A phenylalanine sits on a strand of SsrA-binding protein, in a surface patch it shares with valine, leucines and glycines, bordered by lysines and arginines. That patch is the site for an 87-residue helical minibinder. All structures here are computed, and whether a change helps or hurts binding is a prediction that no measurement has checked.

The target sequence: MAKKKDSNALAQNRKASFDYAIEDTIEAGMVLTGTEIKSVRQSKINIADAYVRFDGGEATLHNCHISPFEQGNRFNHDPLRVRKLLLHKKQINQLIGASGRDGYTIIPLKVYIKNGFAKCLLGVGKGKKKYDKREDLKKKDAKRDVDRAMRDRQKY

The starting binder: PSEEERERLAKIAELEDRFVAALNRAVREGTEESFEHAIEIYQRALFLASSDEEMLEIMRRIREKLPDSPKTSQYLSEFNEILGLPQ

Here is the predicted structure of the unmutated complex.
Amino acid sequence: MAKKKDSNALAQNRKASFDYAIEDTIEAGMVLTGTEIKSVRQSKINIADAYVRFDGGEATLHNCHISPFEQGNRFNHDPLRVRKLLLHKKQINQLIGASGRDGYTIIPLKVYIKNGFAKCLLGVGKGKKKYDKREDLKKKDAKRDVDRAMRDRQKY
Amino acid sequence: PSEEERERLAKIAELEDRFVAALNRAVREGTEESFEHAIEIYQRALFLASSDEEMLEIMRRIREKLPDSPKTSQYLSEFNEILGLPQ
């Protein structure tokens, strides 16, 4: 299977598409502890409030909750531990440059396992103003009217 | 090969050597800190693989550089199990 659909993600930031117009994505690796990897494989991860920082030439993922692994092991991770993101230097510079543009931010979109590694898909997103959200709703309403007449697909 | 490709391959080689050293330290010290440091470097090295085949090549080269000892083999096997990688 060469590609996975978003429905195979172990965590998704479902609100991101409502709050941001996502213009580009970059896949980052996540450095996890052994117990974190086990919990992530059980989909016990939440990125709804997660955000990315860039410190010292490195990207880090904050407010990513990974539940402790339930087997009662002596050592376990802090559920809200700051995690390092693995990106090439050019990608870090690209993301820093993009985030410096007015109205743009870097949003963690989803987490999945690929060949044993946790990956975090980062989005370059422009914040939607309230009028932009209204415009999206108008487009959906107009599309529904057309679809009723023609049985056509929705556009997002 | 491009300059980017040469830089990537050089970084892989650096991380392979750093991992070998970190794993040898983890076997010697047996601490949680040394274990997590080693598995972090392993993850960083394998992240740079451009294909599954290159990833397996990195794993093979690492195994060649490590001492042939039961303890080292146990740690490496545990890392591969944790990461869901082939033995």

In the starting model, the binder's second helix lies across the target's strands, presenting Glu40, Gln43, Arg44, Leu46 and Phe47. Binder Leu46, Met55 and Leu85 gather around that target phenylalanine, Phe117, while the end of the fourth helix meets a target helix carrying Gly34, Ile37 and Arg41. Each variant is made from, and compared with, the best design so far, called the baseline.

What does M55L do in the binder's third helix? It is predicted to be neutral. Methionine rests against target Phe117, and leucine does the same. Both are hydrophobic and similar in size, so either seems able to cover this part of the ring. The baseline keeps Met55.

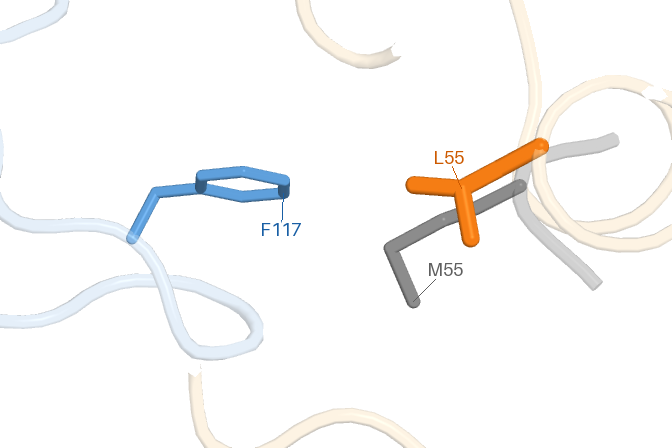
M55L beside target Phe117, with the old side chain in gray, the new one in orange and the target in blue. The close-ups each come from a single predicted structure, whose polar contacts are dashed; the text counts only contacts that most of the models share.

How about D52E, in the same helix? This substitution is also predicted to be neutral and is not kept. Binder Asp52 forms a hydrogen bond with Asn115 in a target loop, whereas glutamate, one carbon longer, finds no lasting partner. The bond apparently contributes little, as is common for polar contacts that compete with water.

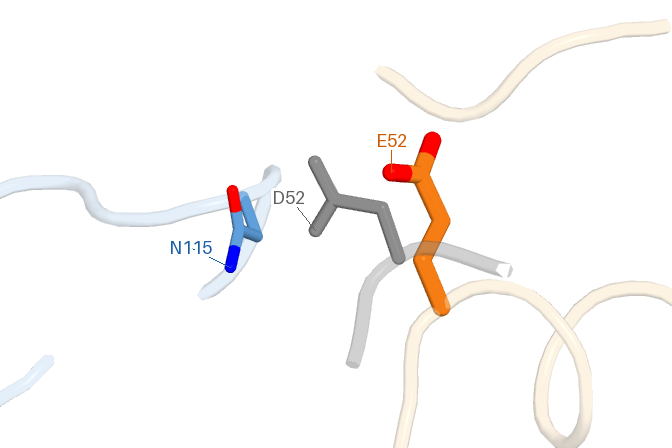
D52E next to target Asn115.

What happens when F47T/I82Y changes the second and fourth helices together? The variant is predicted to bind far more weakly. In the baseline, binder Phe47 nestles against target Gly29, Leu86, Leu87 and His88, while binder Ile82 contacts Gly34 and Ile37 and hydrogen bonds to Arg41 through its backbone. The variant cannot be placed reliably on the target. Threonine may leave a gap and tyrosine may crowd the target helix, but the pair does not separate those effects.

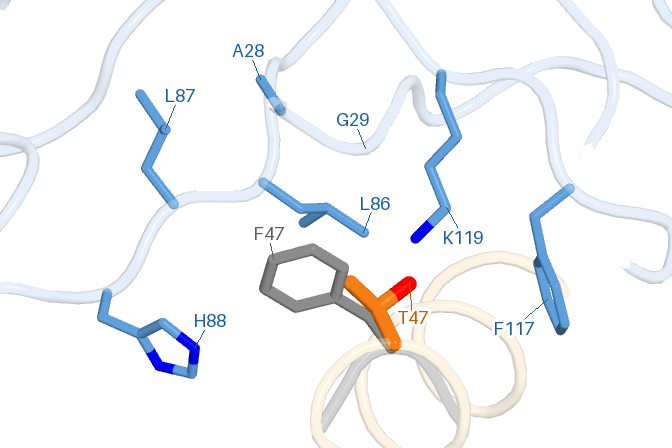
F47T, overlaid on the baseline pose, among target residues including Gly29, Leu86, Leu87 and His88.

And I82K on its own? It is predicted to be deleterious. Isoleucine's fit against target Gly34 and Ile37 gives way to an uncertain binding arrangement. That target helix already carries Lys38 and Arg41, so repulsion of the added positive charge is a plausible cause.

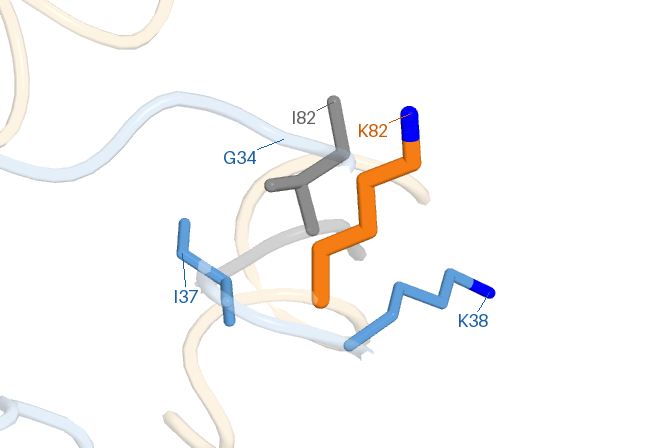
I82K near target Gly34, Ile37 and Lys38.

What is the effect of F47A? Predicted binding is much weaker, and the binder no longer has a well-defined position. Alanine removes the ring that spans target Gly29 and Leu86 through His88. Because glycine has no side chain, it can leave a shallow hollow that suits a flat ring, and a methyl group is probably too small to fill it.

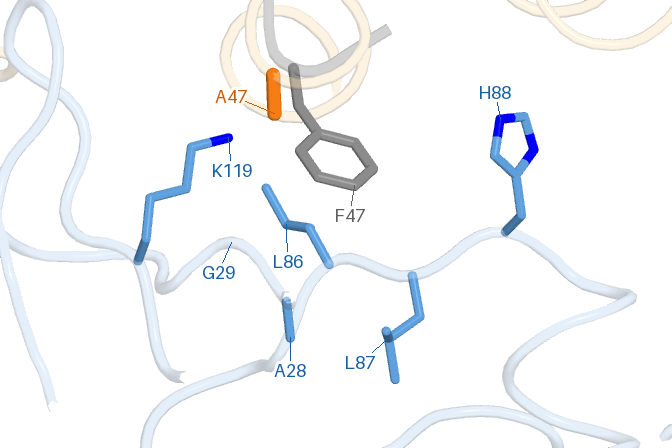
F47A with target Gly29, Leu86, Leu87, His88 and their neighbors.

How does Q43F fare, one helical turn away? It is predicted to be strongly deleterious. Binder Gln43 lies against target Val31 and hydrogen bonds to the backbone of Leu32, while the variant yields no dependable model of the complex. Phenylalanine cannot make that bond, and its bulk may also cover a backbone group that then has no polar partner.

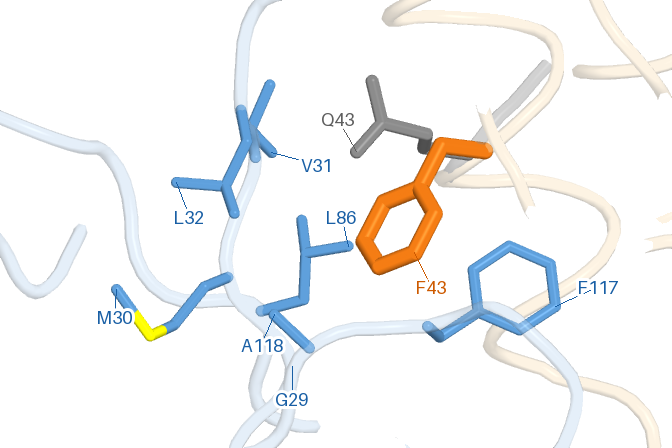
Q43F, overlaid on the baseline pose, near target residues including Val31, Leu32 and Phe117.

What comes of L46V/G84D? The pair is predicted to bind more weakly, with no clear placement on the target. Before the change, binder Leu46 leans on target Phe117, and Gly84, in the binder's final loop, only grazes Arg41. Valine is shorter than leucine and less comfortable in a helix, while aspartate restricts a backbone that glycine leaves flexible. Either could be responsible.

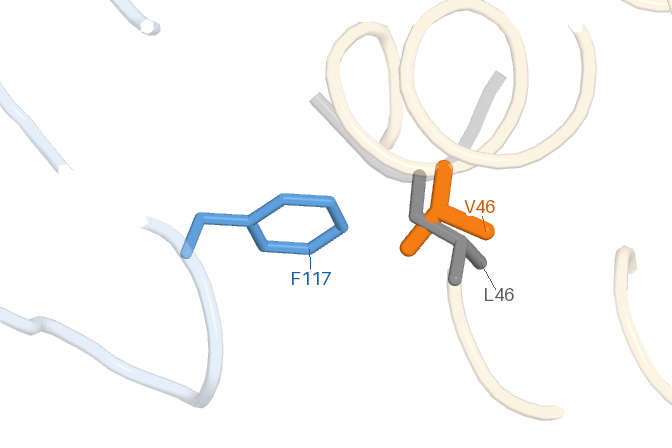
L46V beside target Phe117.

Does E81Y, in the fourth helix, change the picture? It is predicted to be neutral. Binder Glu81 just brushes target Arg41, and tyrosine makes no consistent contact at all. Elsewhere, binder Glu36 gains a hydrogen bond to the backbone of target Gly34, while binder Ile82 loses its packing there. These small shifts may cancel, and the starting design remains the baseline.

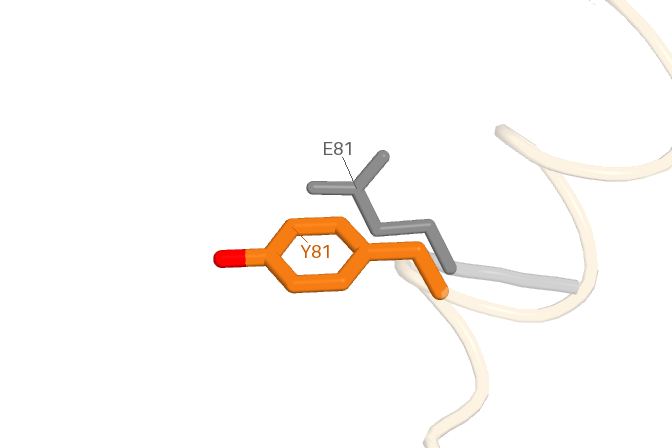
E81Y, with no target residue near enough to be drawn.

What about L48Y/I82E? Predicted binding is about the same, so neither substitution is carried forward. Binder Tyr48 settles against target His88, which leucine hardly reaches. Meanwhile, Glu82 trades isoleucine's packing and backbone hydrogen bond for glancing contacts with target Gly34, Ile37, Lys38 and Arg41. A gain at one position may offset a loss at the other, and a negative charge may suit this basic helix better than lysine does.

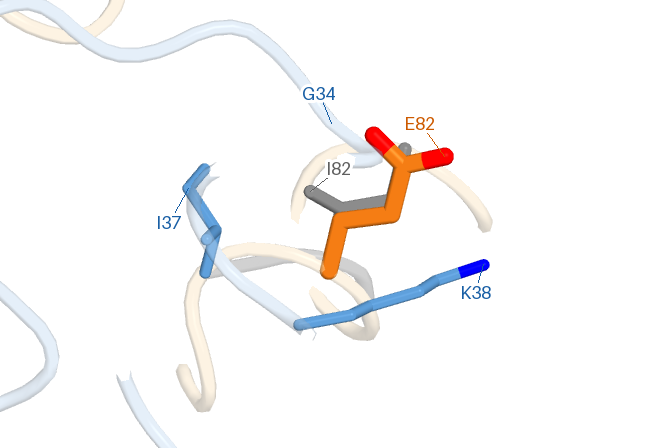
I82E facing target Gly34, Ile37 and Lys38.

How does the binder respond to F47R? The substitution is predicted to be highly deleterious, leaving no trustworthy bound arrangement. Arginine is large, but it brings a flexible, charged side chain to the patch around target Gly29 and Leu86 where phenylalanine fits. Together with the alanine result, this suggests that the position needs nonpolar shape as well as size.

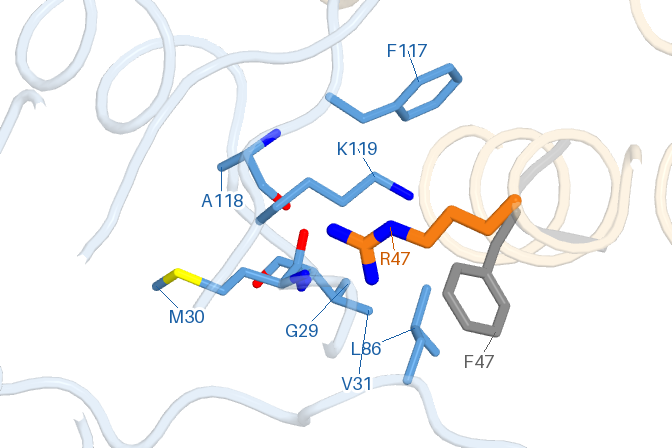
F47R, overlaid on the baseline pose, among target residues including Gly29, Val31, Leu86 and Lys119.

What does E4R do, over in the first helix? The variant is predicted to bind more weakly, and its position on the target is uncertain. Binder Glu4 has only a marginal contact with target Lys90, too little to explain the result. Reversing a negative charge near a basic surface could cost some longer-range attraction.

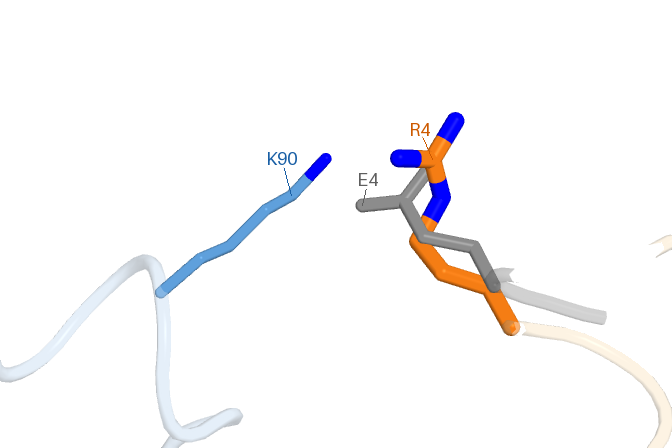
E4R near target Lys90.

And E36N, in the second helix? It is predicted to be beneficial and becomes the new baseline. Asparagine sits against target Thr33 just as glutamate does, and binder Tyr75 gains a hydrogen bond to target Arg74. A shorter, uncharged side chain may fit more comfortably beside this loop, although the local contacts offer no clear explanation.

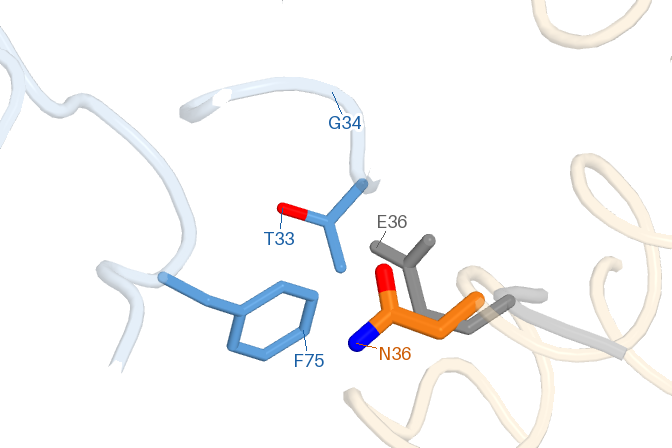
E36N with target Thr33, Gly34 and Phe75.

What does E32T/D52Q do to this baseline? The predicted effect is neutral, and the pair is set aside. Binder Thr32 keeps the contact that glutamate makes with target Phe75, while Gln52 lets go of an already faint contact with Asn115. Binder Phe35 also leaves target Phe75, and binder Tyr75 loses its bond to Arg74. That bond therefore seems unlikely to be the whole reason for the benefit of E36N.

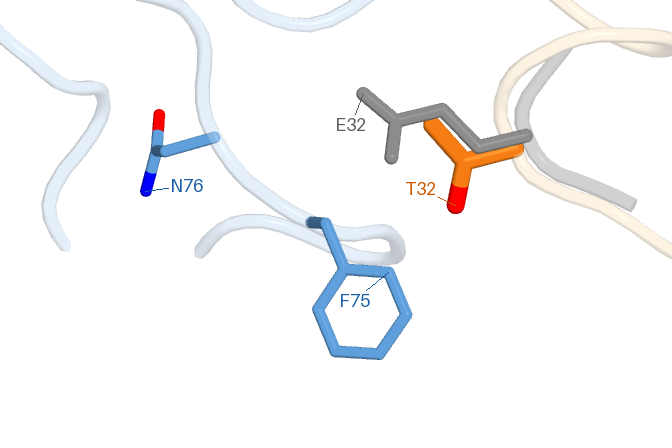
E32T beside target Phe75 and Asn76.

What happens with I82L, which only moves a branch in the side chain? The variant is predicted to bind far more tightly, and Leu82 joins Asn36 in the baseline. Isoleucine contacts target Gly34 and Ile37, whereas leucine contacts Gly34 and Lys38, keeping the backbone hydrogen bond to Arg41. Leucine branches farther from the backbone, which may improve both its fit and the binder's own helix. The gain comes even though binder Phe35 loses target Phe75, and binder Tyr75 and Glu78 lose their hydrogen bond and salt bridge to target Arg74.

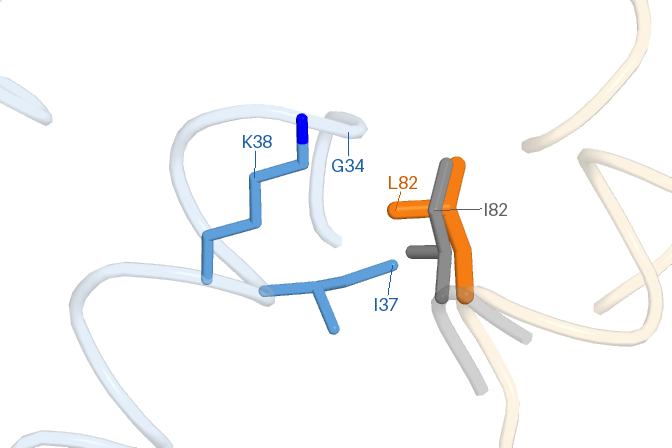
I82L against target Gly34, Ile37 and Lys38.

How does L82F compare? It is predicted to be strongly deleterious, so leucine stays. Phenylalanine keeps the same contacts with target Gly34, Lys38 and Arg41. Binder Phe35 even gains packing against target Arg74 and Phe75, and binder Glu78 recovers its salt bridge to Arg74. The contacts do not account for the loss, though a rigid ring may fit this spot less well. A longer list of contacts need not mean a better interface.

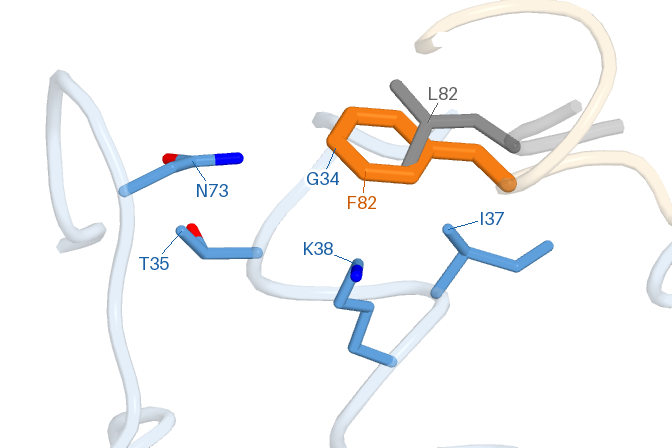
L82F with target Gly34, Thr35, Ile37, Lys38 and Asn73.

What follows from I39L/R44I, both in the second helix? The pair is predicted to be beneficial, and both enter the baseline. Binder Ile39 only skims target Leu32 and Ile37, whereas Leu39 rests on Thr33. Binder Arg44 has a salt bridge with target Glu58 but also sits near the like charge of Lys84; isoleucine drops both interactions and keeps the packing against Leu86. Binder Asn36 also gains a hydrogen bond to the backbone of target Gly34. Better packing and reduced repulsion are both plausible, but neither substitution can be credited alone.

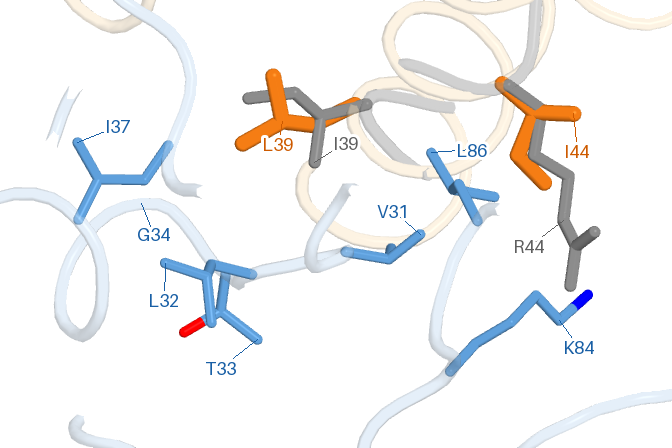
I39L/R44I with target residues including Leu32, Thr33, Ile37, Lys84 and Leu86.

Where does N36L/G84Y lead? To much weaker predicted binding, with no reliable placement of the binder. Baseline Asn36 contacts target Thr33 and bonds to the Gly34 backbone, a bond that leucine's side chain cannot make. Binder Gly84 lightly touches target Arg41 and Gly116, and tyrosine there could crowd the target or distort the loop. The two effects cannot be separated, and the baseline stands.

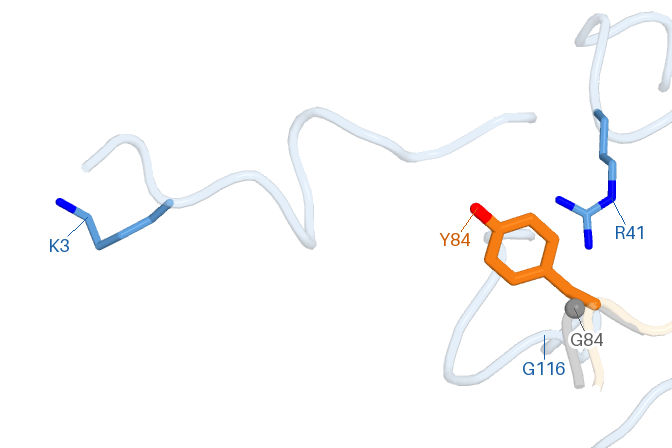
G84Y near target Lys3, Arg41 and Gly116.

What about the charge changes in E7K/I44E? Together they are predicted to be neutral and are not adopted. Binder Glu7 forms a salt bridge with target Lys89, while Lys7 has no stable partner. Glu44 gives up isoleucine's contact with target Leu86 to lie against Lys84 and form a salt bridge with it, but binder Glu40 loses its own bridge to that lysine. The new charge pair appears to replace an existing one.

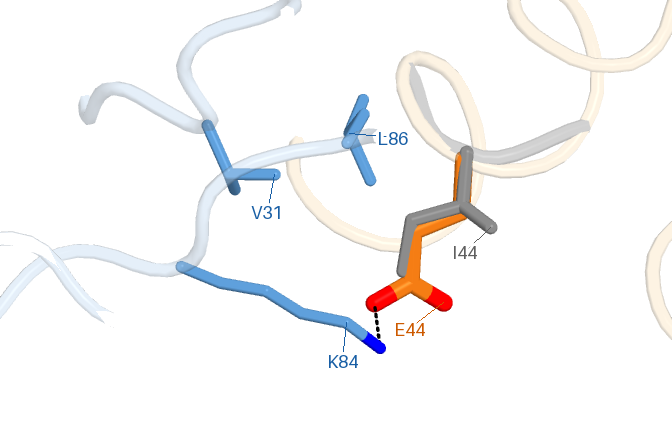
I44E with target Val31, Lys84 and Leu86.

The best design overall carries E36N/I39L/R44I/I82L and is predicted to bind far more tightly than the start, with a confidently modelled interface.

Its sequence: PSEEERERLAKIAELEDRFVAALNRAVREGTEESFNHALEIYQIALFLASSDEEMLEIMRRIREKLPDSPKTSQYLSEFNELLGLPQ

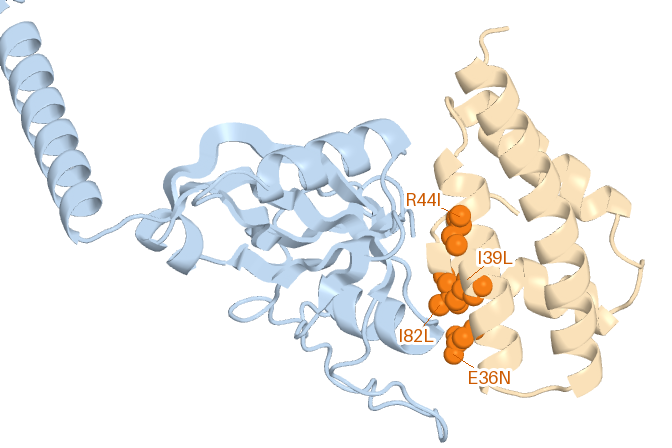
The final complex, with the target in pale blue, the binder in pale orange and the side chains that differ from the start as orange spheres.

So what does this target want from a binder? The predictions favor an aromatic ring at binder position 47, set against target Leu86 through His88, and a glutamine at 43 that bonds to the backbone of target Leu32. At 82 they favor leucine against the helix bearing target Gly34, well ahead of isoleucine or phenylalanine. Asparagine suits position 36, where it can reach the target backbone, and Leu39 with Ile44 is favored as a pair. Hydrophobic binder residues at 46, 55, 83 and 85 surround target Phe117, with either methionine or leucine acceptable at 55.

The predictions disfavor a small or charged residue at 47, a bulky ring at 43 or 82, and positive charge at 4 or 82. Replacing binder Gly84 also calls for caution, though that evidence comes only from paired substitutions. Positions 32, 52 and 81 look more forgiving. Overall, the models favor well-fitted nonpolar side chains and hydrogen bonds to the target's backbone, while individual salt bridges around the rim appear easier to trade.